The binder covers a patch on cysteine dioxygenase from an unclassified Streptomyces, where an exposed strand runs beside a glycine-rich turn. The patch offers backbone hydrogen bonds and hydrophobic side chains, bordered by charged residues.

Target sequence: MPAETSMSGDESVVPALAAAFDDRDAGKALAALGELLDTPAPGRRPALWHPLGCFRLDLAGDASRRRYALHCWPRGERHPAARTLTVHRHAYALESLVIDGELRNRRFGGAPGGVRGPLYRAEGGGRLSVLKRTEEVAELEVVEDRLLGPGRFYAVSAADFHESRVANAGFCVTLTRTSPKLRPGAHALGGFTTPPVLLYRRTPVTETLLTRLMDHVGRQ

Starting minibinder, 90 residues: MIILKAGNGRLWLDDEGLFLETDDGEVYQLDSDDDDEERDRIQIDAFKKFVKKVDPDAQVPTEPSSREELAEFAKSVFDYFSNGASDYDD

Predicted starting complex, target first:
């Protein structure tokens, strides 16, 4: 009784993806991603531009309620809004694998005399992102600064502030795994002259751009 | 039905559509299927003024550039201020 017949009839690509992240195995993650992208996914939420200048495509969830997504900084194209408040922490833990291109990730820790600013709470829903200034002030310094190419992983906890940057003329695609929500909301570090409330519209990604991403990733 | 009020203006969603009443008493259907660049510009401006009255501290760094974008954005803003829903992202 061949086990491979059972495994080949099992459409549980997501367990393979989860194991690849557990093992930090980029090759397994790419193989699982390729199979996942070949599988029809009706009802997938539309891809939306993020105020940080990338867009996100949701892919799947696993049995532990972790979620998998692609983030893309396409070459020569960014969200039209000005990028501000790039240093942030999530409501969840995030693990990221660079699929192609190059990304600089900086992680920050609290430090007297560091970069000082008010914290903004991230809110919103649907096609709206809202940043509201809180009474809290943070002082942060870079504690890790990595330039990452294809096959490299990084991770941040829900407590970590970080910033991911892709050069304006550059390109990057990452595959992420995020935990279930661990805190009420995400935060961003602002400036003292930054407006107290920012309402960002999240624009849908064009079908042309999404098709280009899918074709690119499928060739990896 | 929820009506979001600021100044003399109102923003509401009913089974006919999404409507904005300005301080001057003009009423616009923001999700109208009319295709008129001048009307679109007028309605975008009116909506921005209304948002500023709802929250004078608010800025809108990513402004809509068409009626379709305005209708989508205005529905999202209406939902946020009326219901207080949160959605967290990277």
């Amino acid at each position: 009784m061949p086990a491979e017949t059972s495994m080949s009839g099992d459409e549980s690509v997501v367990p393979a993806l989860a194991a690849a992240f557990d093992d930090r195995d980029a090759g397994k993650a790419l193989a699982a991603l390729g199979e996942l992208l070949d599988t029809p996914a009706p009802g997938r939420r539309p891809a939306l531009w993020h105020p940080l200048g990338c867009f996100r495509l949701d892919l799947a969830g696993d049995a532990s309620r972790r979620r998998y997504a692609l983030h893309c900084w396409p070459r020569g194209e960014r969200h039209p809004a000005a990028r501000t408040l790039t240093v942030h922490r999530h409501a969840y833990a995030l693990e990221s694998l660079v699929i192609d291109g190059e990304l600089r990730n900086r992680r920050f820790g609290g430090a007297p005399g560091g970069v000082r600013g008010p914290l903004y709470r991230a809110e919103g829903g649907g096609r709206l992102s809202v940043l509201k200034r809180t009474e809290e002030v943070a002082e942060l310094e870079v504690v890790e600064d990595r330039l990452l190419g294809p096959g490299r992983f990084y991770a941040v906890s829900a407590a970590d502030f970080h910033e991911s940057r892709v050069a304006n003329a550059g390109f990057c695609v990452t595959l992420t795994r995020t935990s279930p929500k661990l805190r009420p909301g995400a935060h961003a570090l602002g400036g003292f002259t930054t407006p107290p409330v920012l309402l960002y519209r999240r624009t849908p990604v064009t079908e042309t751009l999404l098709t280009r991403l899918m074709d690119h990733v499928g060739r990896q | 039905m929820i009506i979001l009020k600021a100044g003399n203006g109102r923003l509401w969603l009913d089974d006919e559509g999404l409507f904005l009443e300005t301080d001057d008493g003009e009423v616009y259907q923001l999700d109208s299927d009319d295709d008129d660049e001048e009307r679109d510009r007028i309605q975008i401006d009116a909506f921005k003024k209304f948002v500023k009255k709802v929250d004078p501290d608010a800025q809108v760094p990513t402004e809509p550039s068409s009626r379709e974008e305005l209708a989508e954005f205005a529905k999202s803003v209406f939902d946020y201020f009326s219901n207080g829903a949160s959605d967290y992202d990277d």

At the start, binder residues 58 to 61 form a strand along target Val197 to Tyr200, while the binder's second helix lies across target Glu123, Arg127, Leu128 and Val130. All structures and binding changes here are computed, and none has been checked by experiment.

## Design 1: position 85

The first swap is alanine 85 to glutamine, at a helix position that only grazes target Gly124. Predicted binding is unchanged, so the starting design remains the incumbent. The glutamine reaches target Glu123, a contact that seems to add little.

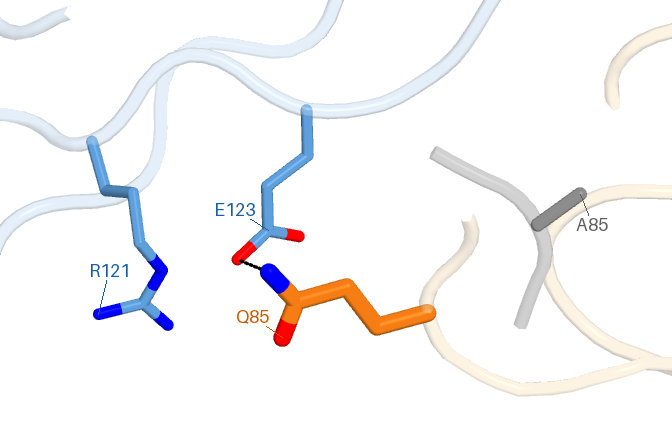
Alanine 85 (old, gray) to glutamine (new, orange) near target Arg121 and Glu123 (blue), with the old binder laid onto the new pose. Throughout, dashed lines are the polar contacts of just the one model drawn; the text follows the consensus of the predictions, so the two can differ.

## Design 2: position 89

Aspartate 89 to glycine removes a salt bridge between the helix end and target Arg56. The design ranks worse and cannot be placed reliably on the target. The lost charge or glycine's flexibility could be responsible.

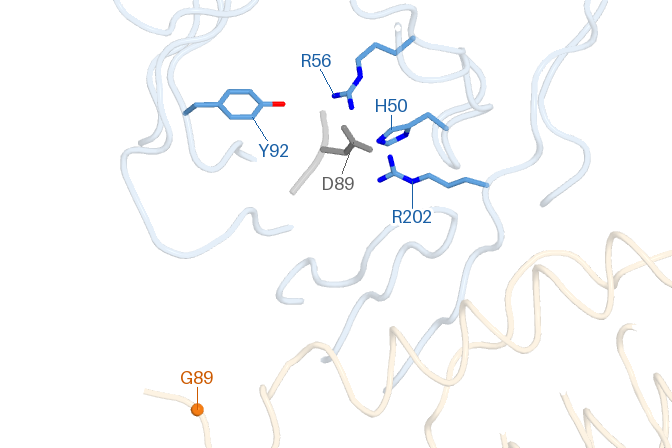
Aspartate 89 to glycine, overlaid on the earlier pose near target Arg56.

## Design 3: position 88

Tyrosine 88 to phenylalanine takes the hydroxyl from a helix residue resting against target Ala122, Gly185 and Ala186. Predicted affinity falls. The pose is too uncertain for contacts to explain why.

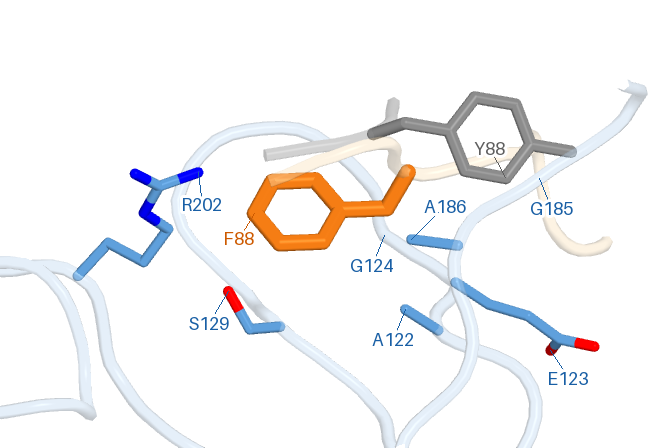
Tyrosine 88 to phenylalanine, near target Ala122, Gly185 and Ala186.

## Design 4: position 61

Proline 61 to leucine alters a strand residue lying against target Leu198 and Tyr200. Predicted binding improves, making this the incumbent. Leucine keeps both contacts and adds a backbone hydrogen bond with target Leu199. Proline has no amide hydrogen to donate, so replacing it probably lets the strands pair more fully.

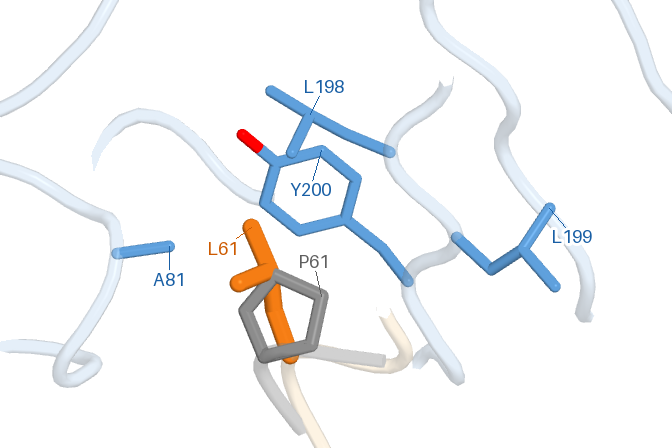
Proline 61 to leucine, beside target Leu198, Leu199 and Tyr200.

## Design 5: position 51

In the first helix, valine 51 to methionine lengthens a side chain that just brushes target Leu199. The design ranks about the same, and valine stays. Methionine makes equally little contact, suggesting that the position is peripheral.

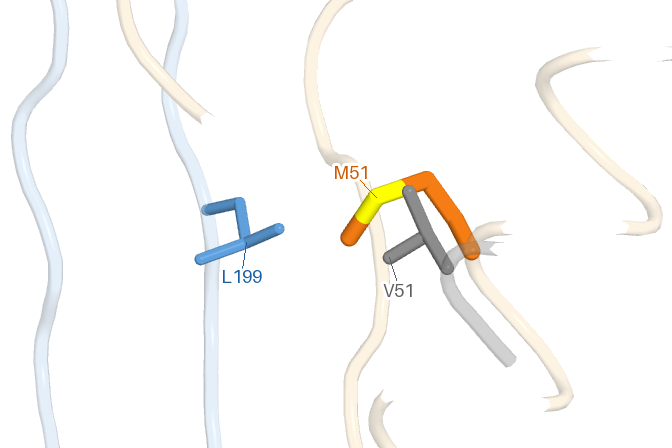
Valine 51 to methionine, near target Leu199.

## Design 6: position 81

Phenylalanine 81 to tyrosine adds a hydroxyl to a second-helix residue with no consistent target contact. The swap is predicted to strengthen binding and is kept. Tyrosine only skims target Val197 and Leu199, while binder Glu72 gains a salt bridge with target Arg201, so the benefit may be indirect.

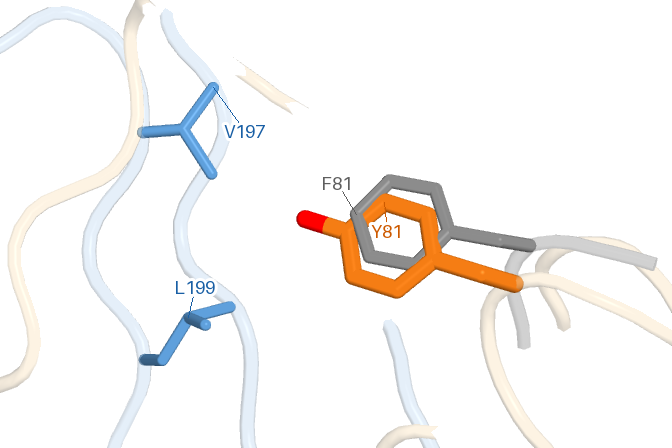
Phenylalanine 81 to tyrosine, near target Val197 and Leu199.

## Design 7: position 80

Tyrosine 80 to methionine replaces a helix residue that hydrogen-bonds to target Glu123 and sits against Gly124, Leu128 and Val130. Predicted affinity falls sharply. Methionine retains only the Gly124 and Val130 contacts. This site appears to favor a broad ring over the hydrophobic residues, with a hydroxyl for the neighboring carboxylate.

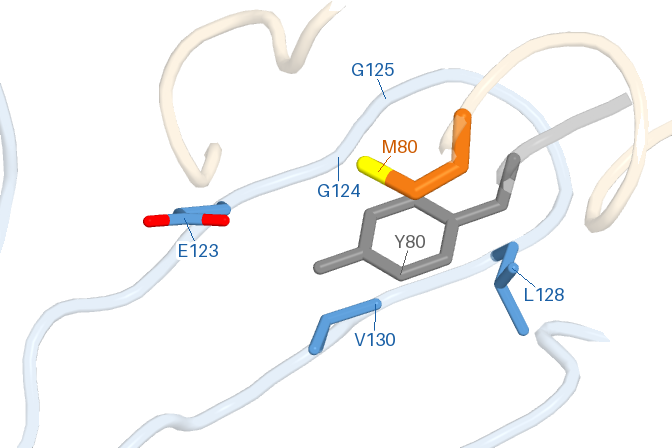
Tyrosine 80 to methionine, among target Glu123, Gly124, Leu128 and Val130.

## Design 8: position 73

Phenylalanine 73 to methionine changes a helix residue contacting target Leu128 and Arg201. Predicted binding is reduced. Methionine touches the same partners, so the difference may lie in how a flat, rigid ring fits against leucine and arginine.

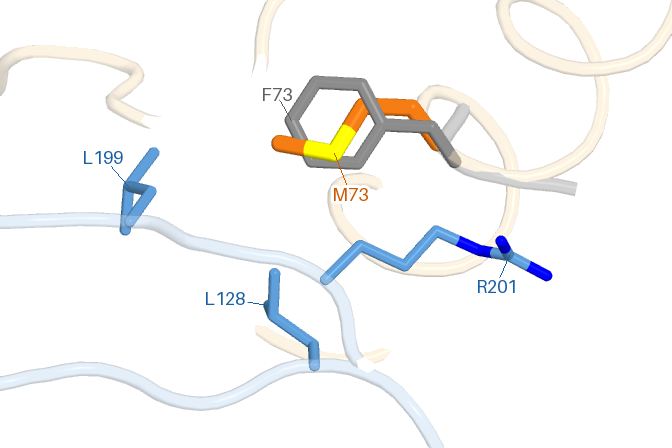
Phenylalanine 73 to methionine, beside target Leu128 and Arg201.

## Design 9: position 58

Alanine 58 to valine enlarges a strand residue facing target Val197 and Leu199. Predicted affinity holds steady, and alanine stays. Valine meets the same two residues, apparently gaining nothing from its bulk.

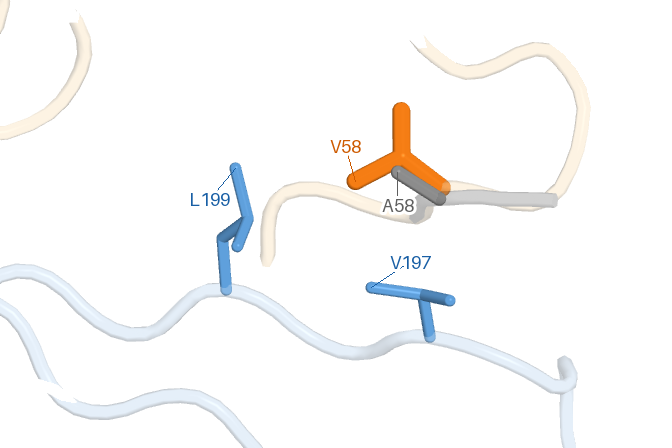
Alanine 58 to valine, against target Val197 and Leu199.

## Design 10: position 88

Tyrosine 88 to phenylalanine recurs, now in a binder carrying Leu61 and Tyr81, where the tyrosine only grazes target Ala122, Glu123 and Ala186. Predicted binding is unchanged, and the swap is not kept. Phenylalanine makes a backbone hydrogen bond with target Ala122 and lies against Ala122, Glu123 and Gly125. The contrast with design 3 suggests that this swap's effect depends on the rest of the binder.

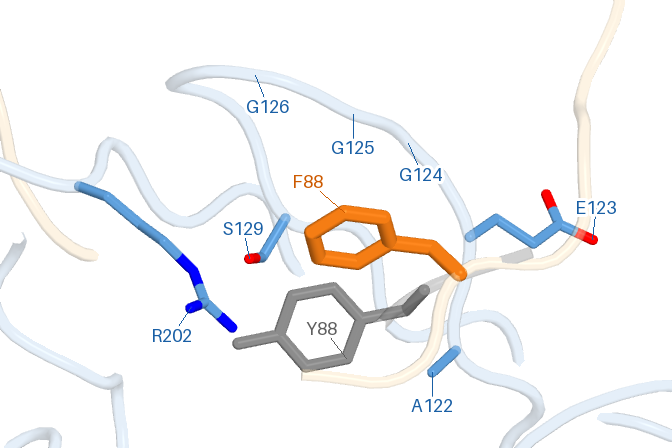
Tyrosine 88 to phenylalanine, near target Ala122, Glu123 and Gly125.

## Design 11: positions 72, 76 and 80

Three helix swaps come together: glutamate 72 to arginine, serine 76 to aspartate and tyrosine 80 to alanine. The glutamate forms salt bridges with target Arg127 and Arg201, the serine brushes target Arg127 and Leu128, and the tyrosine bonds to target Glu123 while covering Gly124, Leu128 and Val130.

The design ranks far worse and has no dependable pose. Charge repulsion and loss of the tyrosine ring are plausible causes, but the swaps cannot be separated.

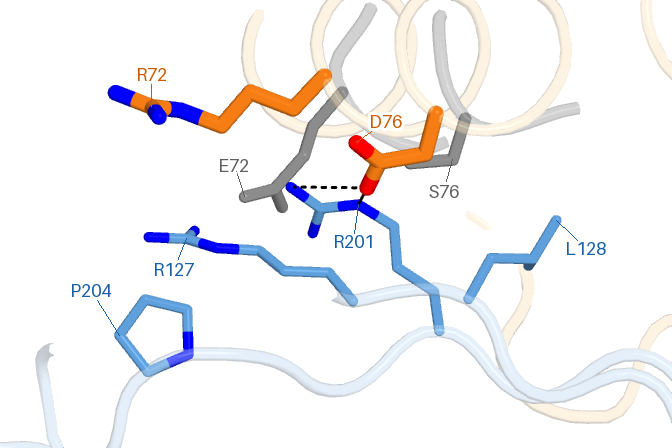
Glutamate 72 to arginine and serine 76 to aspartate, near target Arg127, Leu128 and Arg201.

## Design 12: position 62

Threonine 62 to asparagine changes the loop just past the binder strand. The threonine touches target His79 and Tyr200 and hydrogen-bonds to the Arg201 backbone. Predicted affinity rises greatly, giving a new incumbent.

Asparagine keeps that bond, adds one to target Thr203, and bonds to target Arg201 through its own backbone. The backbones of binder Leu61 and Glu63 also gain bonds to that arginine. The amide side chain probably helps seat the loop so that strand pairing extends further.

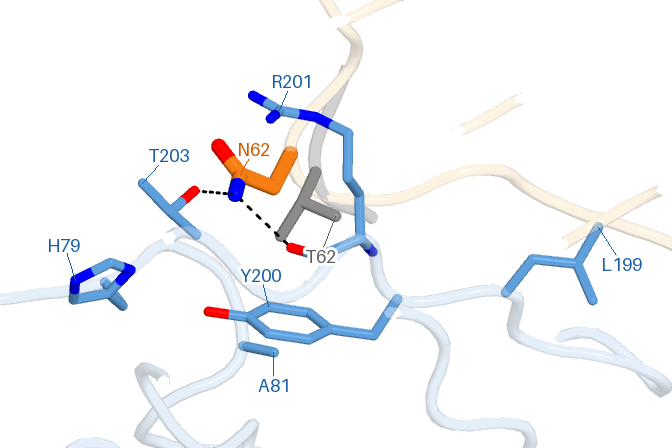
Threonine 62 to asparagine, beside target Tyr200, Arg201 and Thr203.

## Design 13: positions 61, 64 and 72

This design combines leucine 61 to isoleucine, proline 64 to valine and glutamate 72 to arginine. The leucine contacts target Leu198 and Tyr200 and pairs with the Leu199 and Arg201 backbones. The loop proline rests on target Arg201, and the glutamate forms a salt bridge with target Arg127.

Predicted binding is greatly reduced. Isoleucine loses the backbone bond to target Arg201, valine makes no lasting contact, and the new arginine gives up the salt bridge, touching target Arg201 instead. Both designs with this charge reversal fare badly, though neither isolates it.

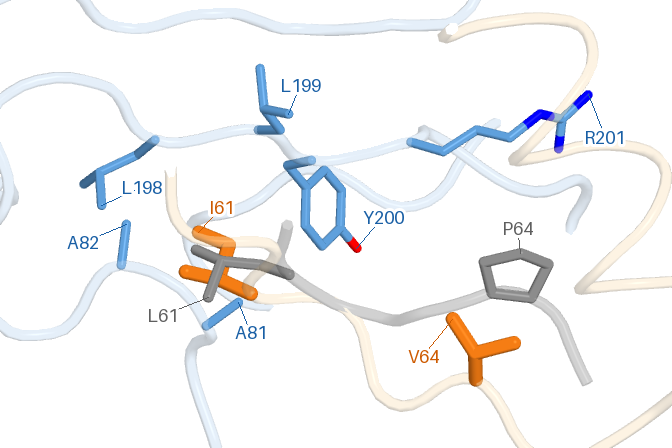
Leucine 61 to isoleucine and proline 64 to valine, along target Leu198 to Arg201.

## Design 14: position 61

Leucine 61 to methionine puts an unbranched side chain where leucine meets target Leu198 and Tyr200. The design ranks level with the incumbent, which stays. Methionine adds contact with target Leu199 and preserves both backbone bonds, which may matter more than the side chain.

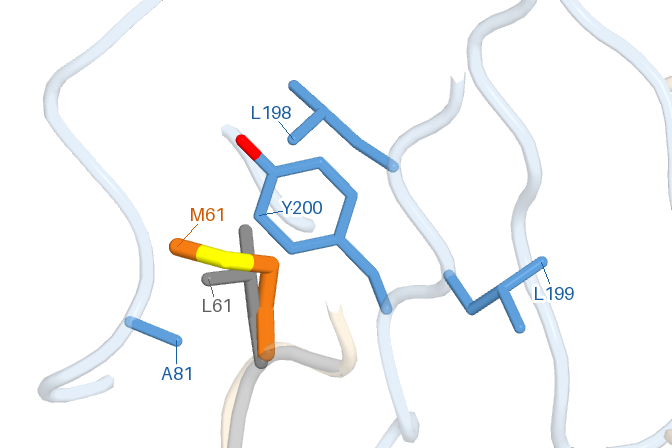
Leucine 61 to methionine, beside target Leu198, Leu199 and Tyr200.

## Design 15: positions 60, 61 and 88

The swaps are valine 60 to isoleucine, leucine 61 to lysine and tyrosine 88 to methionine. On the target, the valine touches Leu199, the leucine Leu198 and Tyr200, and the tyrosine Glu123. The design ranks better, and all three carry forward.

Isoleucine and lysine keep their predecessors' contacts, including the backbone bonds, while methionine has no stable partner. Binder Asn62 gains a hydrogen bond to target Arg201, and binder Ser76 one to the backbone of target Arg127. The interface may settle more snugly, but no single swap can take the credit.

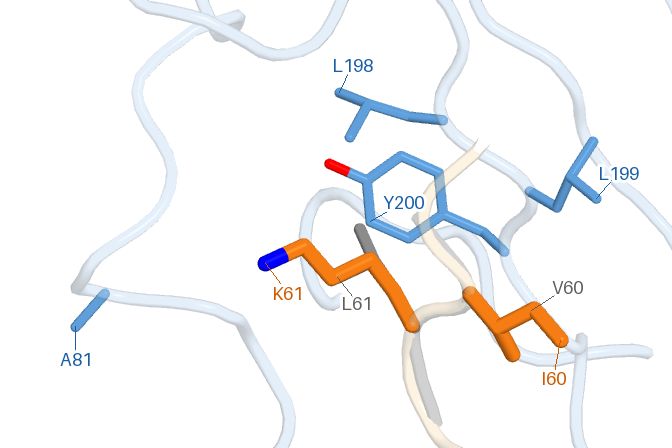
Leucine 61 to lysine and valine 60 to isoleucine, along target Leu198 to Tyr200.

## Design 16: position 61

Lysine 61 to methionine removes the charge from a side chain lying on target Leu198 and Tyr200. Predicted binding is unchanged, so lysine stays. Methionine keeps the backbone pairing and adds contact with target Leu199, suggesting that the charge is dispensable.

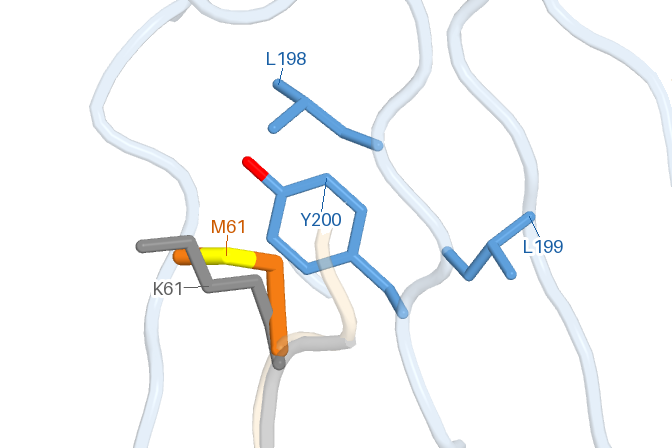
Lysine 61 to methionine, beside target Leu198, Leu199 and Tyr200.

## What the predictions favor

Design 15 is the best overall and ranks far better than the start, carrying Ile60, Lys61, Asn62, Tyr81 and Met88 in a confidently modelled interface.

Final sequence: MIILKAGNGRLWLDDEGLFLETDDGEVYQLDSDDDDEERDRIQIDAFKKFVKKVDPDAQIKNEPSSREELAEFAKSVFDYYSNGASDMDD

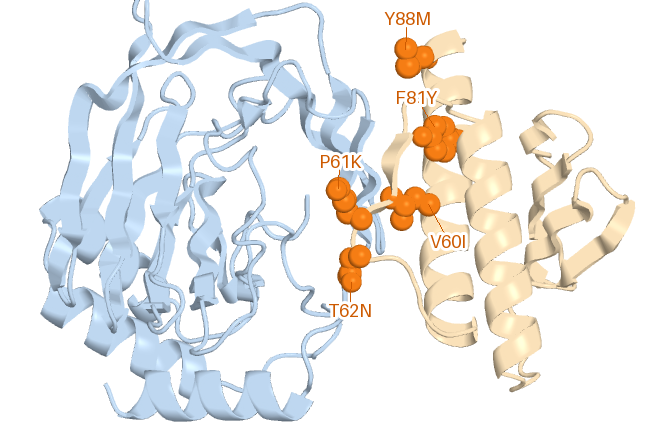
The final complex, with the target pale blue, the binder pale orange and side chains that differ from the start as orange spheres.

The predictions favor a binder strand paired with target Val197 to Arg201. Binder position 61 benefits from a free backbone amide, and leucine, methionine and lysine all fit. Asparagine at 62, reaching target Arg201 and Thr203, gives the largest predicted gain from one swap.

On the binder helix, they favor Tyr80 against target Glu123, Leu128 and Val130, an aromatic ring at 73 against target Leu128 and Arg201, and tyrosine at 81. An acidic residue at 72, facing target Arg127, is probably worth keeping. The larger side chains tried at binder positions 51, 58 and 85 bring no predicted gain, and position 88 depends on context.

The binder choices to avoid are proline at 61, loss of the ring at 73 or 80, glycine in place of Asp89 and, less certainly, arginine at 72.